Shaping a Nanobody Against an Acyl Carrier Protein

The surface this nanobody covers, on an acyl carrier protein from Bacillales, consists of a helix and the loop region that follows it. The helix presents valine and isoleucine side chains among polar neighbors, while the stretch beyond it is rich in acidic residues.

The target sequence is: MNETIINEIKNTLMELKVLNLRIDEINPEQEIIYYGIQSVHFIQLIVKLETKYNIEFDDEVLHINKLSTVNKIAMYIEKKLDGENSIQIS

The starting nanobody sequence is: QVQLQESGGGLVQAGGSLRLSCAASGRTISTYLMGWFRQAPGKEREFVAAVSWSGRRTYNADSVKGRFTISRDNAKNTVSLQMNSLKPEDTAVYYCAAFRANRRTGGLEQYWGQGTQVTVSS

The predicted pose of the binder on its target:
Amino acid sequence: MNETIINEIKNTLMELKVLNLRIDEINPEQEIIYYGIQSVHFIQLIVKLETKYNIEFDDEVLHINKLSTVNKIAMYIEKKLDGENSIQIS
Amino acid sequence: QVQLQESGGGLVQAGGSLRLSCAASGRTISTYLMGWFRQAPGKEREFVAAVSWSGRRTYNADSVKGRFTISRDNAKNTVSLQMNSLKPEDTAVYYCAAFRANRRTGGLEQYWGQGTQVTVSS
């Protein structure tokens, strides 16, 4: 679990200004729709994260029910960054 | 300073097709993710489809996958949504939107059109 990526996703959610809670109240294992995140907010989140990390999300994962938690988004981002910055050994 | 204007909406029978167009002005859309969203009465605005700034990736909501195709023409500064096999559930106001995060400030630029009504009769 990459705490830096998790915290950045939480900060990005707060930047959308759609949550009525503090950043420490965001549970990384809770589905983000629980906090009132709708499909518009999800697209906004993805656009900001793509820019912050200089990545492009794959079309098959760009859906709120597949990247439904902060943890799932963080794991996806970490995997994309590793794939972009490493020469494949295995 | 991007202005978006949708067109192509109307009344169509179930099973029919419509093509929506979104004309952008004020700035080129070549660096923006472009999307279509829709809102039915009493519901929240929902994602329909998006296309990356390069046009290499397109995204569709599960409810429209296989039936709707988003495309962009950066030279004409337009985005289109081809809607096939329309269902009464597709009835909504459809909005064109443009999104870009500012790399320097971290802020989100977003621009929305005024919407075009699509009504699918059974």

Residues are numbered sequentially along each chain, without an antibody numbering scheme. All structures and binding effects here come from computation, not from experiment.

At the start, the nanobody's framework residues Phe37, Arg45, Phe47 and Trp112 cover target Ser39, Val40 and Ile43. Its third binding loop, CDR3, follows the helix toward target Thr51, CDR1 reaches target Val47, and CDR2 faces the acidic stretch. Every mutation is made in the nanobody, and each variant is built from and compared with the working design, the best one up to that point.

The Leu33Glu, Arg103Tyr, Gly107Val variant shows sharply reduced predicted binding. In the working design, Leu33 of CDR1 rests against target Val47. In CDR3, Arg103 hydrogen bonds to target Asn54 and the backbone of Thr51, and Gly107 grazes target Lys48. The variant cannot be placed reliably on the target, so its contacts are unknown. A carboxylate beside a valine could be costly, but any of the three mutations may be responsible.

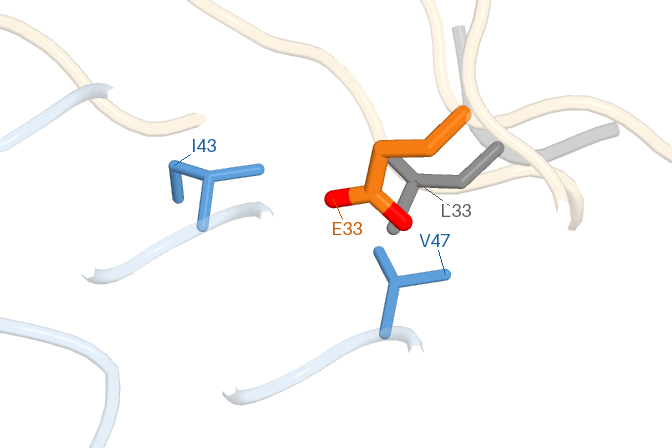
Leu33Glu near target Ile43 and Val47, with the old side chain in gray, the new one in orange and target residues in blue. The close-ups each come from a single predicted structure, whose polar contacts are dashed; the discussion ignores those that don't recur across predictions.

Leu33Lys is predicted to be neutral for binding. The lysine keeps the contact with target Val47 and adds a salt bridge to target Glu50, as its long hydrocarbon stem and charged tip allow. Meanwhile, nanobody Phe47 stops packing against target Ser39. A new salt bridge need not bring a net gain, and the working design keeps its leucine.

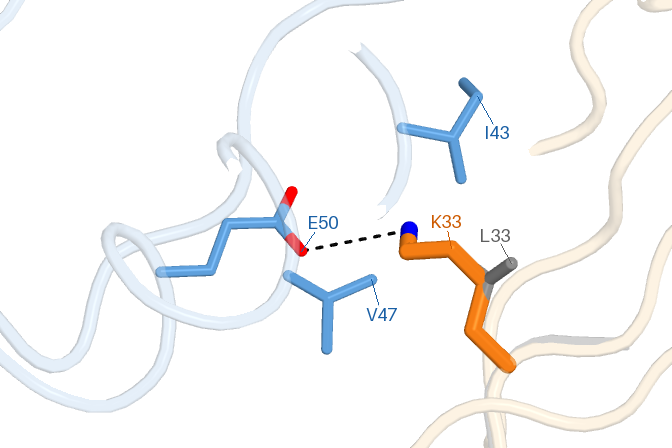
Leu33Lys with target Ile43, Val47 and Glu50.

Consider Phe99Asp with Ala101Gly, both in CDR3. The pair greatly weakens predicted binding. Phe99 lies across target Ile43, Gln44 and Val47, and Ala101 fits against target Val47, Lys48 and Thr51. No dependable model of the new complex emerges. Both mutations remove nonpolar surface facing the helix, which plausibly explains the loss, though their effects cannot be separated.

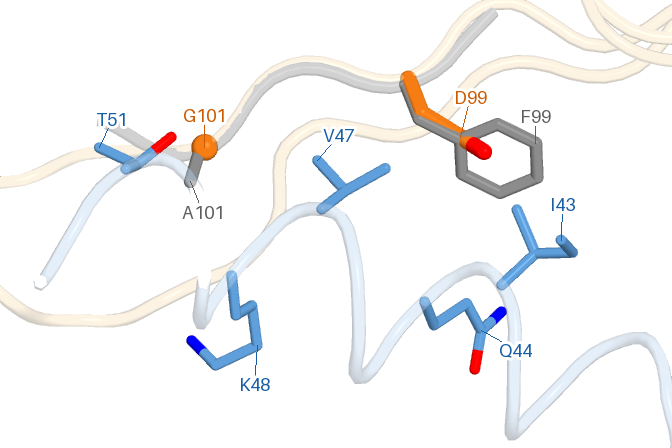
Phe99Asp and Ala101Gly, overlaid on the earlier design's pose, with target Ile43, Gln44, Val47, Lys48 and Thr51.

The Phe99Tyr, Arg103Lys variant shows reduced binding in the prediction, and its position on the target is uncertain. Both changes look conservative. Yet tyrosine adds a hydroxyl to the ring that lay on target Ile43 and Val47, and lysine offers fewer hydrogen bond donors than the arginine that reached target Thr51 and Asn54. This variant alone cannot say which matters.

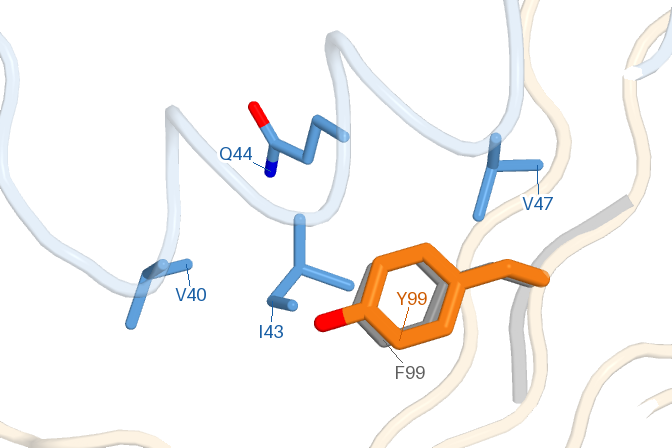
Phe99Tyr beside target Val40, Ile43, Gln44 and Val47.

Ala101Asn with Arg103His is computed to be unfavorable for binding. Asparagine puts a larger, polar group where alanine sat close against the target helix, and histidine lacks the reach of the arginine that bonded to target Thr51 and Asn54. Crowding or lost hydrogen bonds are possible causes, but the modelled complex is too uncertain to show either.

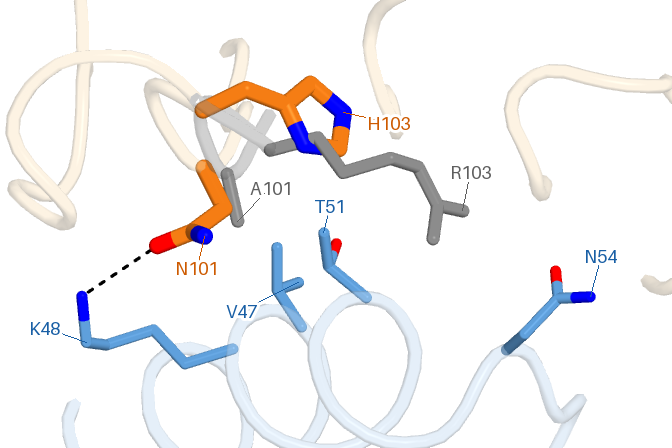
Ala101Asn and Arg103His with target Val47, Lys48, Thr51 and Asn54.

Now take Leu33Val, Tyr59Thr and Phe99Leu together. They leave predicted binding about the same. Val33 still meets target Val47. In CDR2, Thr59 keeps the tyrosine's contact with target Leu62 but loses its contact with target Asp59 and its hydrogen bond to the backbone of target Phe57. Leu99 only brushes target Gln44. The contacts do not explain why this thinner interface fares as well, and the mutations are not carried forward.

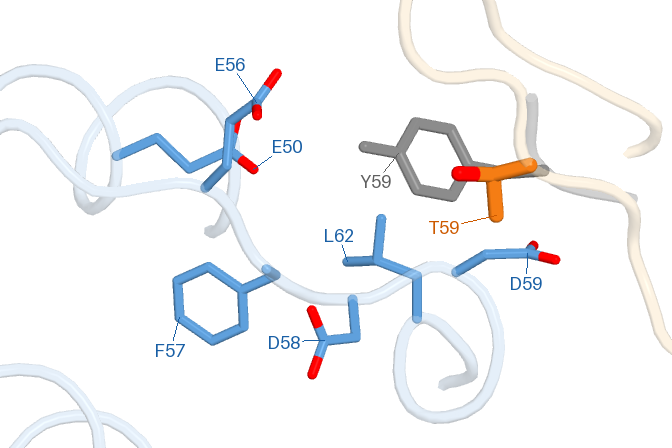
Tyr59Thr with target Glu50, Glu56, Phe57, Asp58, Asp59 and Leu62.

The Ser52Lys, Phe99Val, Leu108Asn variant shows a large drop in predicted binding and has no trustworthy placement. Ser52 of CDR2 lay at the fringe of target Glu56, and Leu108 of CDR3 leaned on target Gln44 and Lys48. Shrinking Phe99 while making position 108 polar may strip too much cover from the helix. Any attraction between the new lysine and the target's acidic residues is evidently not enough.

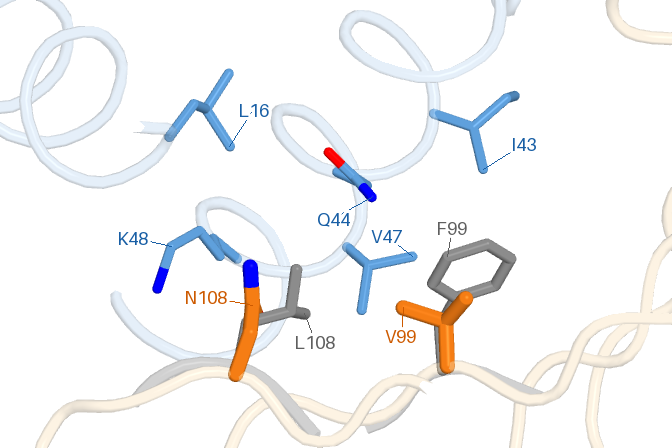
Phe99Val and Leu108Asn with target Leu16, Ile43, Gln44, Val47 and Lys48.

The combination of Thr58Glu, Ala101Gly and Leu108Val is predicted to be unfavorable for binding. Thr58 of CDR2 made only glancing contact with target Asp59, and glutamate there could bring like charges together. The other two mutations trim side chains that met the helix around target Lys48. With the binding arrangement unresolved, these remain possibilities.

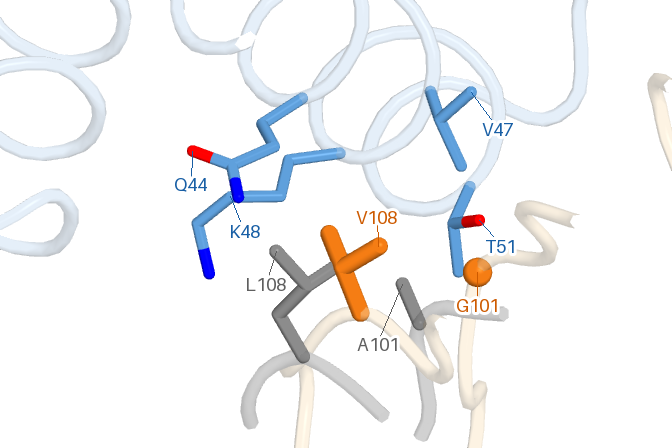
Ala101Gly and Leu108Val with target Gln44, Val47, Lys48 and Thr51.

Consider Thr58Ser, Phe99Tyr and Gly106Ala. Together they severely impair predicted binding, again without a reliable complex. Gly106 of CDR3 hydrogen bonded through its backbone to target Lys48, while Thr58 had little contact to lose. Both variants containing Tyr99 have fared poorly, which casts suspicion on a hydroxyl near the helix's nonpolar patch, although neither tests it alone.

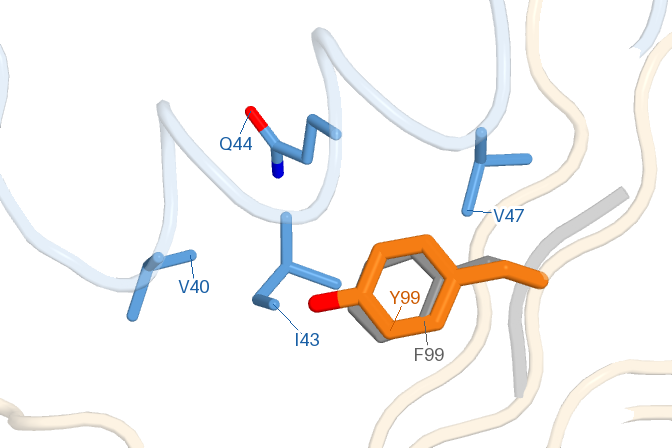
Phe99Tyr, overlaid on the earlier design's pose, with target Val40, Ile43, Gln44 and Val47.

The Trp53Ala variant shows improved predicted binding. Neither the tryptophan nor the alanine at this CDR2 position makes a lasting contact with the target, so contacts do not explain the gain. Removing a bulky ring might let the loop settle differently. This variant becomes the working design.

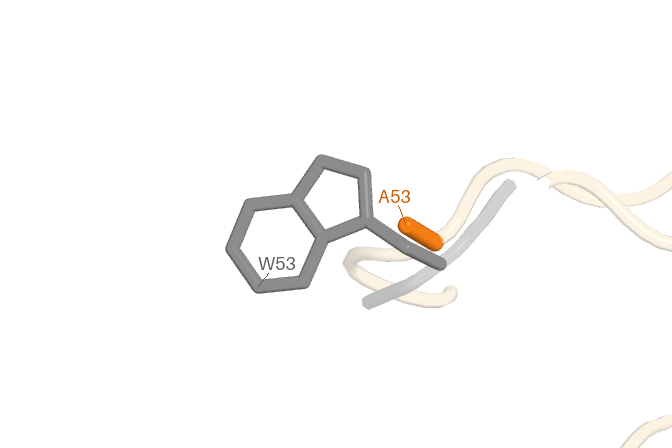
Trp53Ala, with no target residue close enough to be drawn.

Leu33Phe with Asn102Asp is favorable for predicted binding. Where leucine met only target Val47, phenylalanine spans both Ile43 and Val47. In CDR3, Asn102 just touched target Thr51, whereas Asp102 has no persistent contact, and neighboring Arg103 loses its hydrogen bond to target Asn54. Wider coverage of the nonpolar patch is a likely source of the gain, but the aspartate may contribute. Both mutations join the working design.

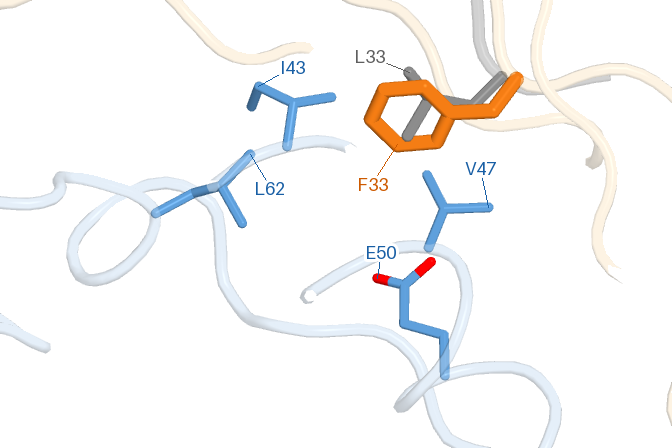
Leu33Phe with target Ile43, Val47, Glu50 and Leu62.

Next come Tyr59Phe and Gly107Tyr. They weaken predicted binding. Phe59 still lies against target Asp59 and Leu62, but without the hydroxyl it loses the hydrogen bond to the backbone of target Phe57. Tyr107, like the glycine, merely skims target Lys48. Nanobody Arg57 is no longer near the like charge of target Lys80, yet the result is still poorer. The missing hydrogen bond may contribute, though the earlier Thr59 variant tolerated its loss alongside other changes.

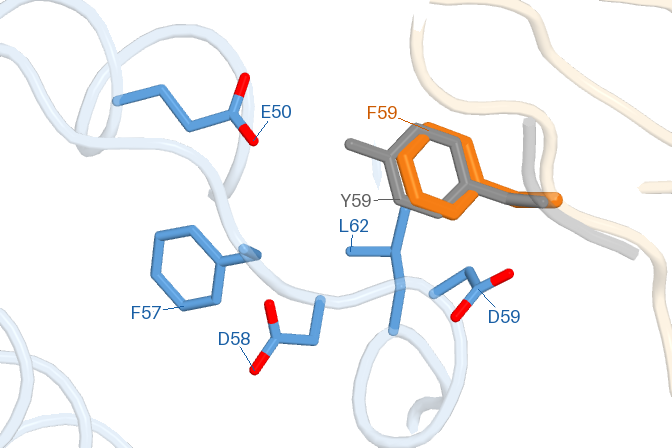
Tyr59Phe with target Glu50, Phe57, Asp58, Asp59 and Leu62.

The Tyr59Phe, Leu108Glu variant shows greatly reduced predicted binding, and no credible complex is obtained. Besides removing the same hydroxyl, it replaces the leucine resting on target Gln44 with a charged side chain. The steeper fall suggests that glutamate suits position 108 poorly despite nearby target Lys48, but the mutation is not tested by itself.

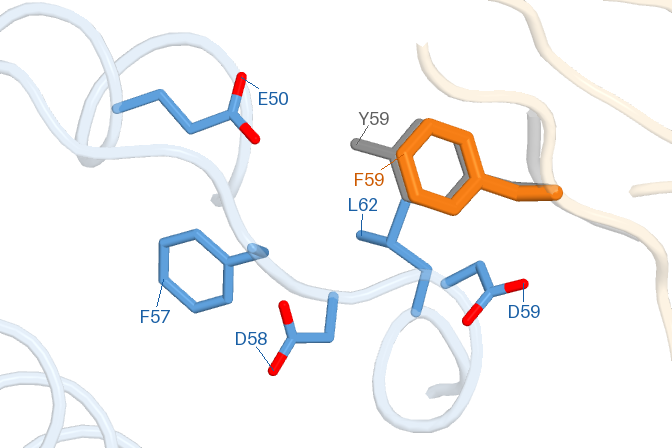
Tyr59Phe among target Glu50, Phe57, Asp58, Asp59 and Leu62.

Leu108Tyr is unfavorable for binding in the model. The leucine in this working design contacts target Gln44, and tyrosine reaches both Gln44 and Lys48. However, nanobody Ala101 loses its contact with that lysine, and nanobody Gly106 loses its backbone hydrogen bond to it. The larger ring appears to gain a contact at its neighbors' expense.

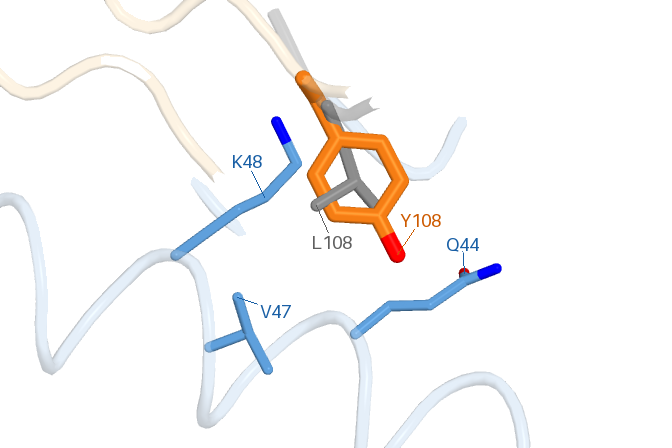
Leu108Tyr with target Gln44, Val47 and Lys48.

Consider Arg57Ile, Arg103Lys and Gly107Asp. Together they improve predicted binding. Arg57 of CDR2 formed a salt bridge with target Asp58 but also lay near positively charged target Lys80. Isoleucine gives up both interactions and nestles against target Glu56 and Asp59. Lys103 still touches target Thr51, without arginine's hydrogen bond to its backbone, and Asp107 remains at the edge of target Lys48.

Closer packing, relief of repulsion and a weak attraction between Asp107 and that lysine could each help, and all three mutations enter the working design. Since Lys103 is acceptable here, Tyr99 looks the likelier cause of their earlier joint loss.

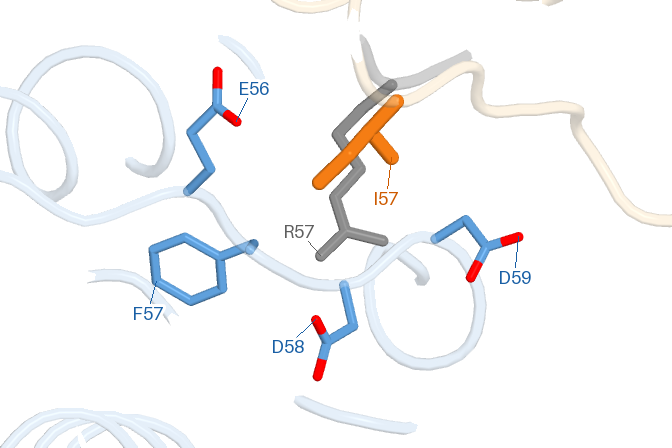
Arg57Ile with target Glu56, Phe57, Asp58 and Asp59.

The Tyr59Gln variant shows much weaker predicted binding. Glutamine preserves the hydrogen bond to the backbone of target Phe57 and the contact with target Leu62, but loses the contact with target Asp59. Nanobody Ile57 picks up a contact with target Asp58. The hydrogen bond alone is therefore insufficient, and the ring's broad, rigid surface probably matters in this design. Because Thr59 was tolerated in a different setting, the requirement may depend on the surrounding residues.

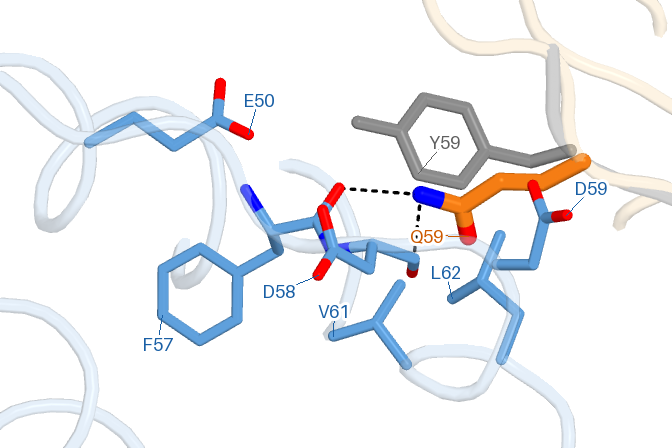
Tyr59Gln with target Glu50, Phe57, Asp58, Asp59, Val61 and Leu62.

Gly106Met is neutral for computed binding. The backbone hydrogen bond to target Lys48 survives, and the methionine adds contacts with target Thr51 and Lys52. There is evidently room for a side chain, but contacts with these polar residues may repay little of the cost of holding it still. The working design keeps glycine.

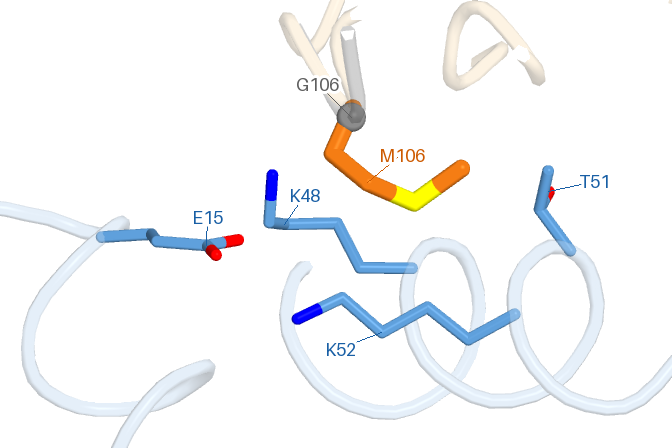
Gly106Met with target Glu15, Lys48, Thr51 and Lys52.

Turn to Ser54Gly, in CDR2. It weakens predicted binding. Serine hydrogen bonds to target Glu56, whereas glycine hardly reaches it. Farther away, nanobody Phe47 loses its backbone hydrogen bond to target Ser39. The small hydroxyl appears to anchor the loop to the carboxylate, and removing it may shift the whole nanobody.

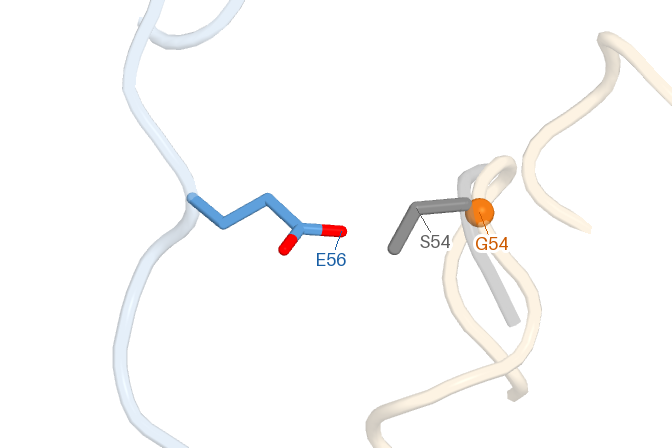
Ser54Gly beside target Glu56.

The Asp107Glu variant shows essentially unchanged predicted binding. Both acidic side chains have only marginal contact with target Lys48. The extra methylene preserves the charge and creates no new interaction, so the aspartate stays.

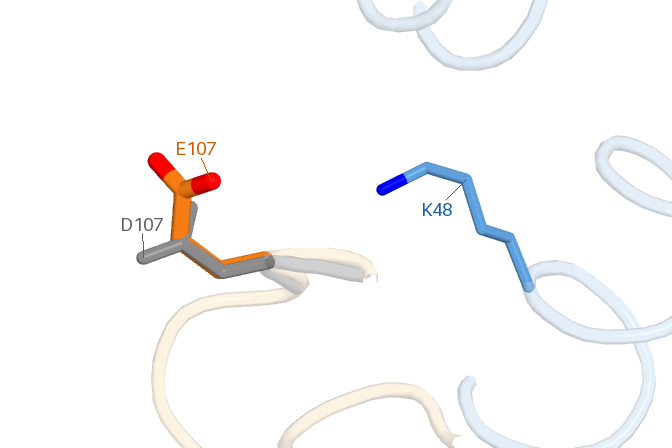
Asp107Glu beside target Lys48.

The best design overall carries Leu33Phe, Trp53Ala, Arg57Ile, Asn102Asp, Arg103Lys and Gly107Asp. Its predicted binding is far better than that of the starting nanobody, and its interface is modelled with confidence.

The final sequence is: QVQLQESGGGLVQAGGSLRLSCAASGRTISTYFMGWFRQAPGKEREFVAAVSASGRITYNADSVKGRFTISRDNAKNTVSLQMNSLKPEDTAVYYCAAFRADKRTGDLEQYWGQGTQVTVSS

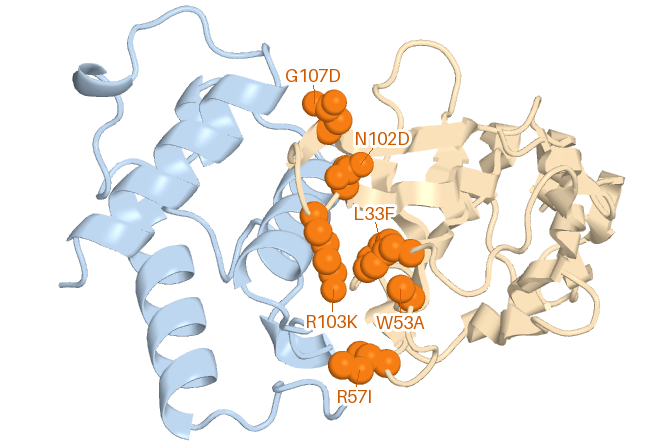
The whole final complex, with the target in pale blue, the nanobody in pale orange and side chains that differ from the start as orange spheres.

Against this target, the predictions favor nonpolar cover for the helix. Nanobody Phe33 and Phe99 share target Ile43 and Val47, while framework Phe37, Phe47 and Trp112 cover target Val40 and Ile43. Around target Gln44, Lys48 and Thr51, they favor a small Ala101 and a medium-sized Leu108, leaving room for the Gly106 backbone to bond to the lysine. Nanobody Gln110 adds a hydrogen bond to target Gln44.

Along the acidic stretch, the predictions favor hydrogen bond donors combined with packing. Nanobody Ser52, Ser54 and Arg56 engage target Glu56, with Ile57 lying alongside. Nanobody Tyr59 supplies both a ring against target Asp59 and Leu62 and a hydroxyl for the backbone of target Phe57. Nanobody position 53 does better with alanine than tryptophan, position 106 tolerates methionine, and position 107 accepts either acidic residue.

The clearest changes to avoid, on predicted binding, are glutamine at nanobody position 59, glycine at 54 and tyrosine at 108. Polar or charged replacements at 99, 101 and 108 also look risky, though they appear only in combinations. Added contacts or salt bridges do not by themselves make a better design, so each is best judged together with what happens to its neighbors.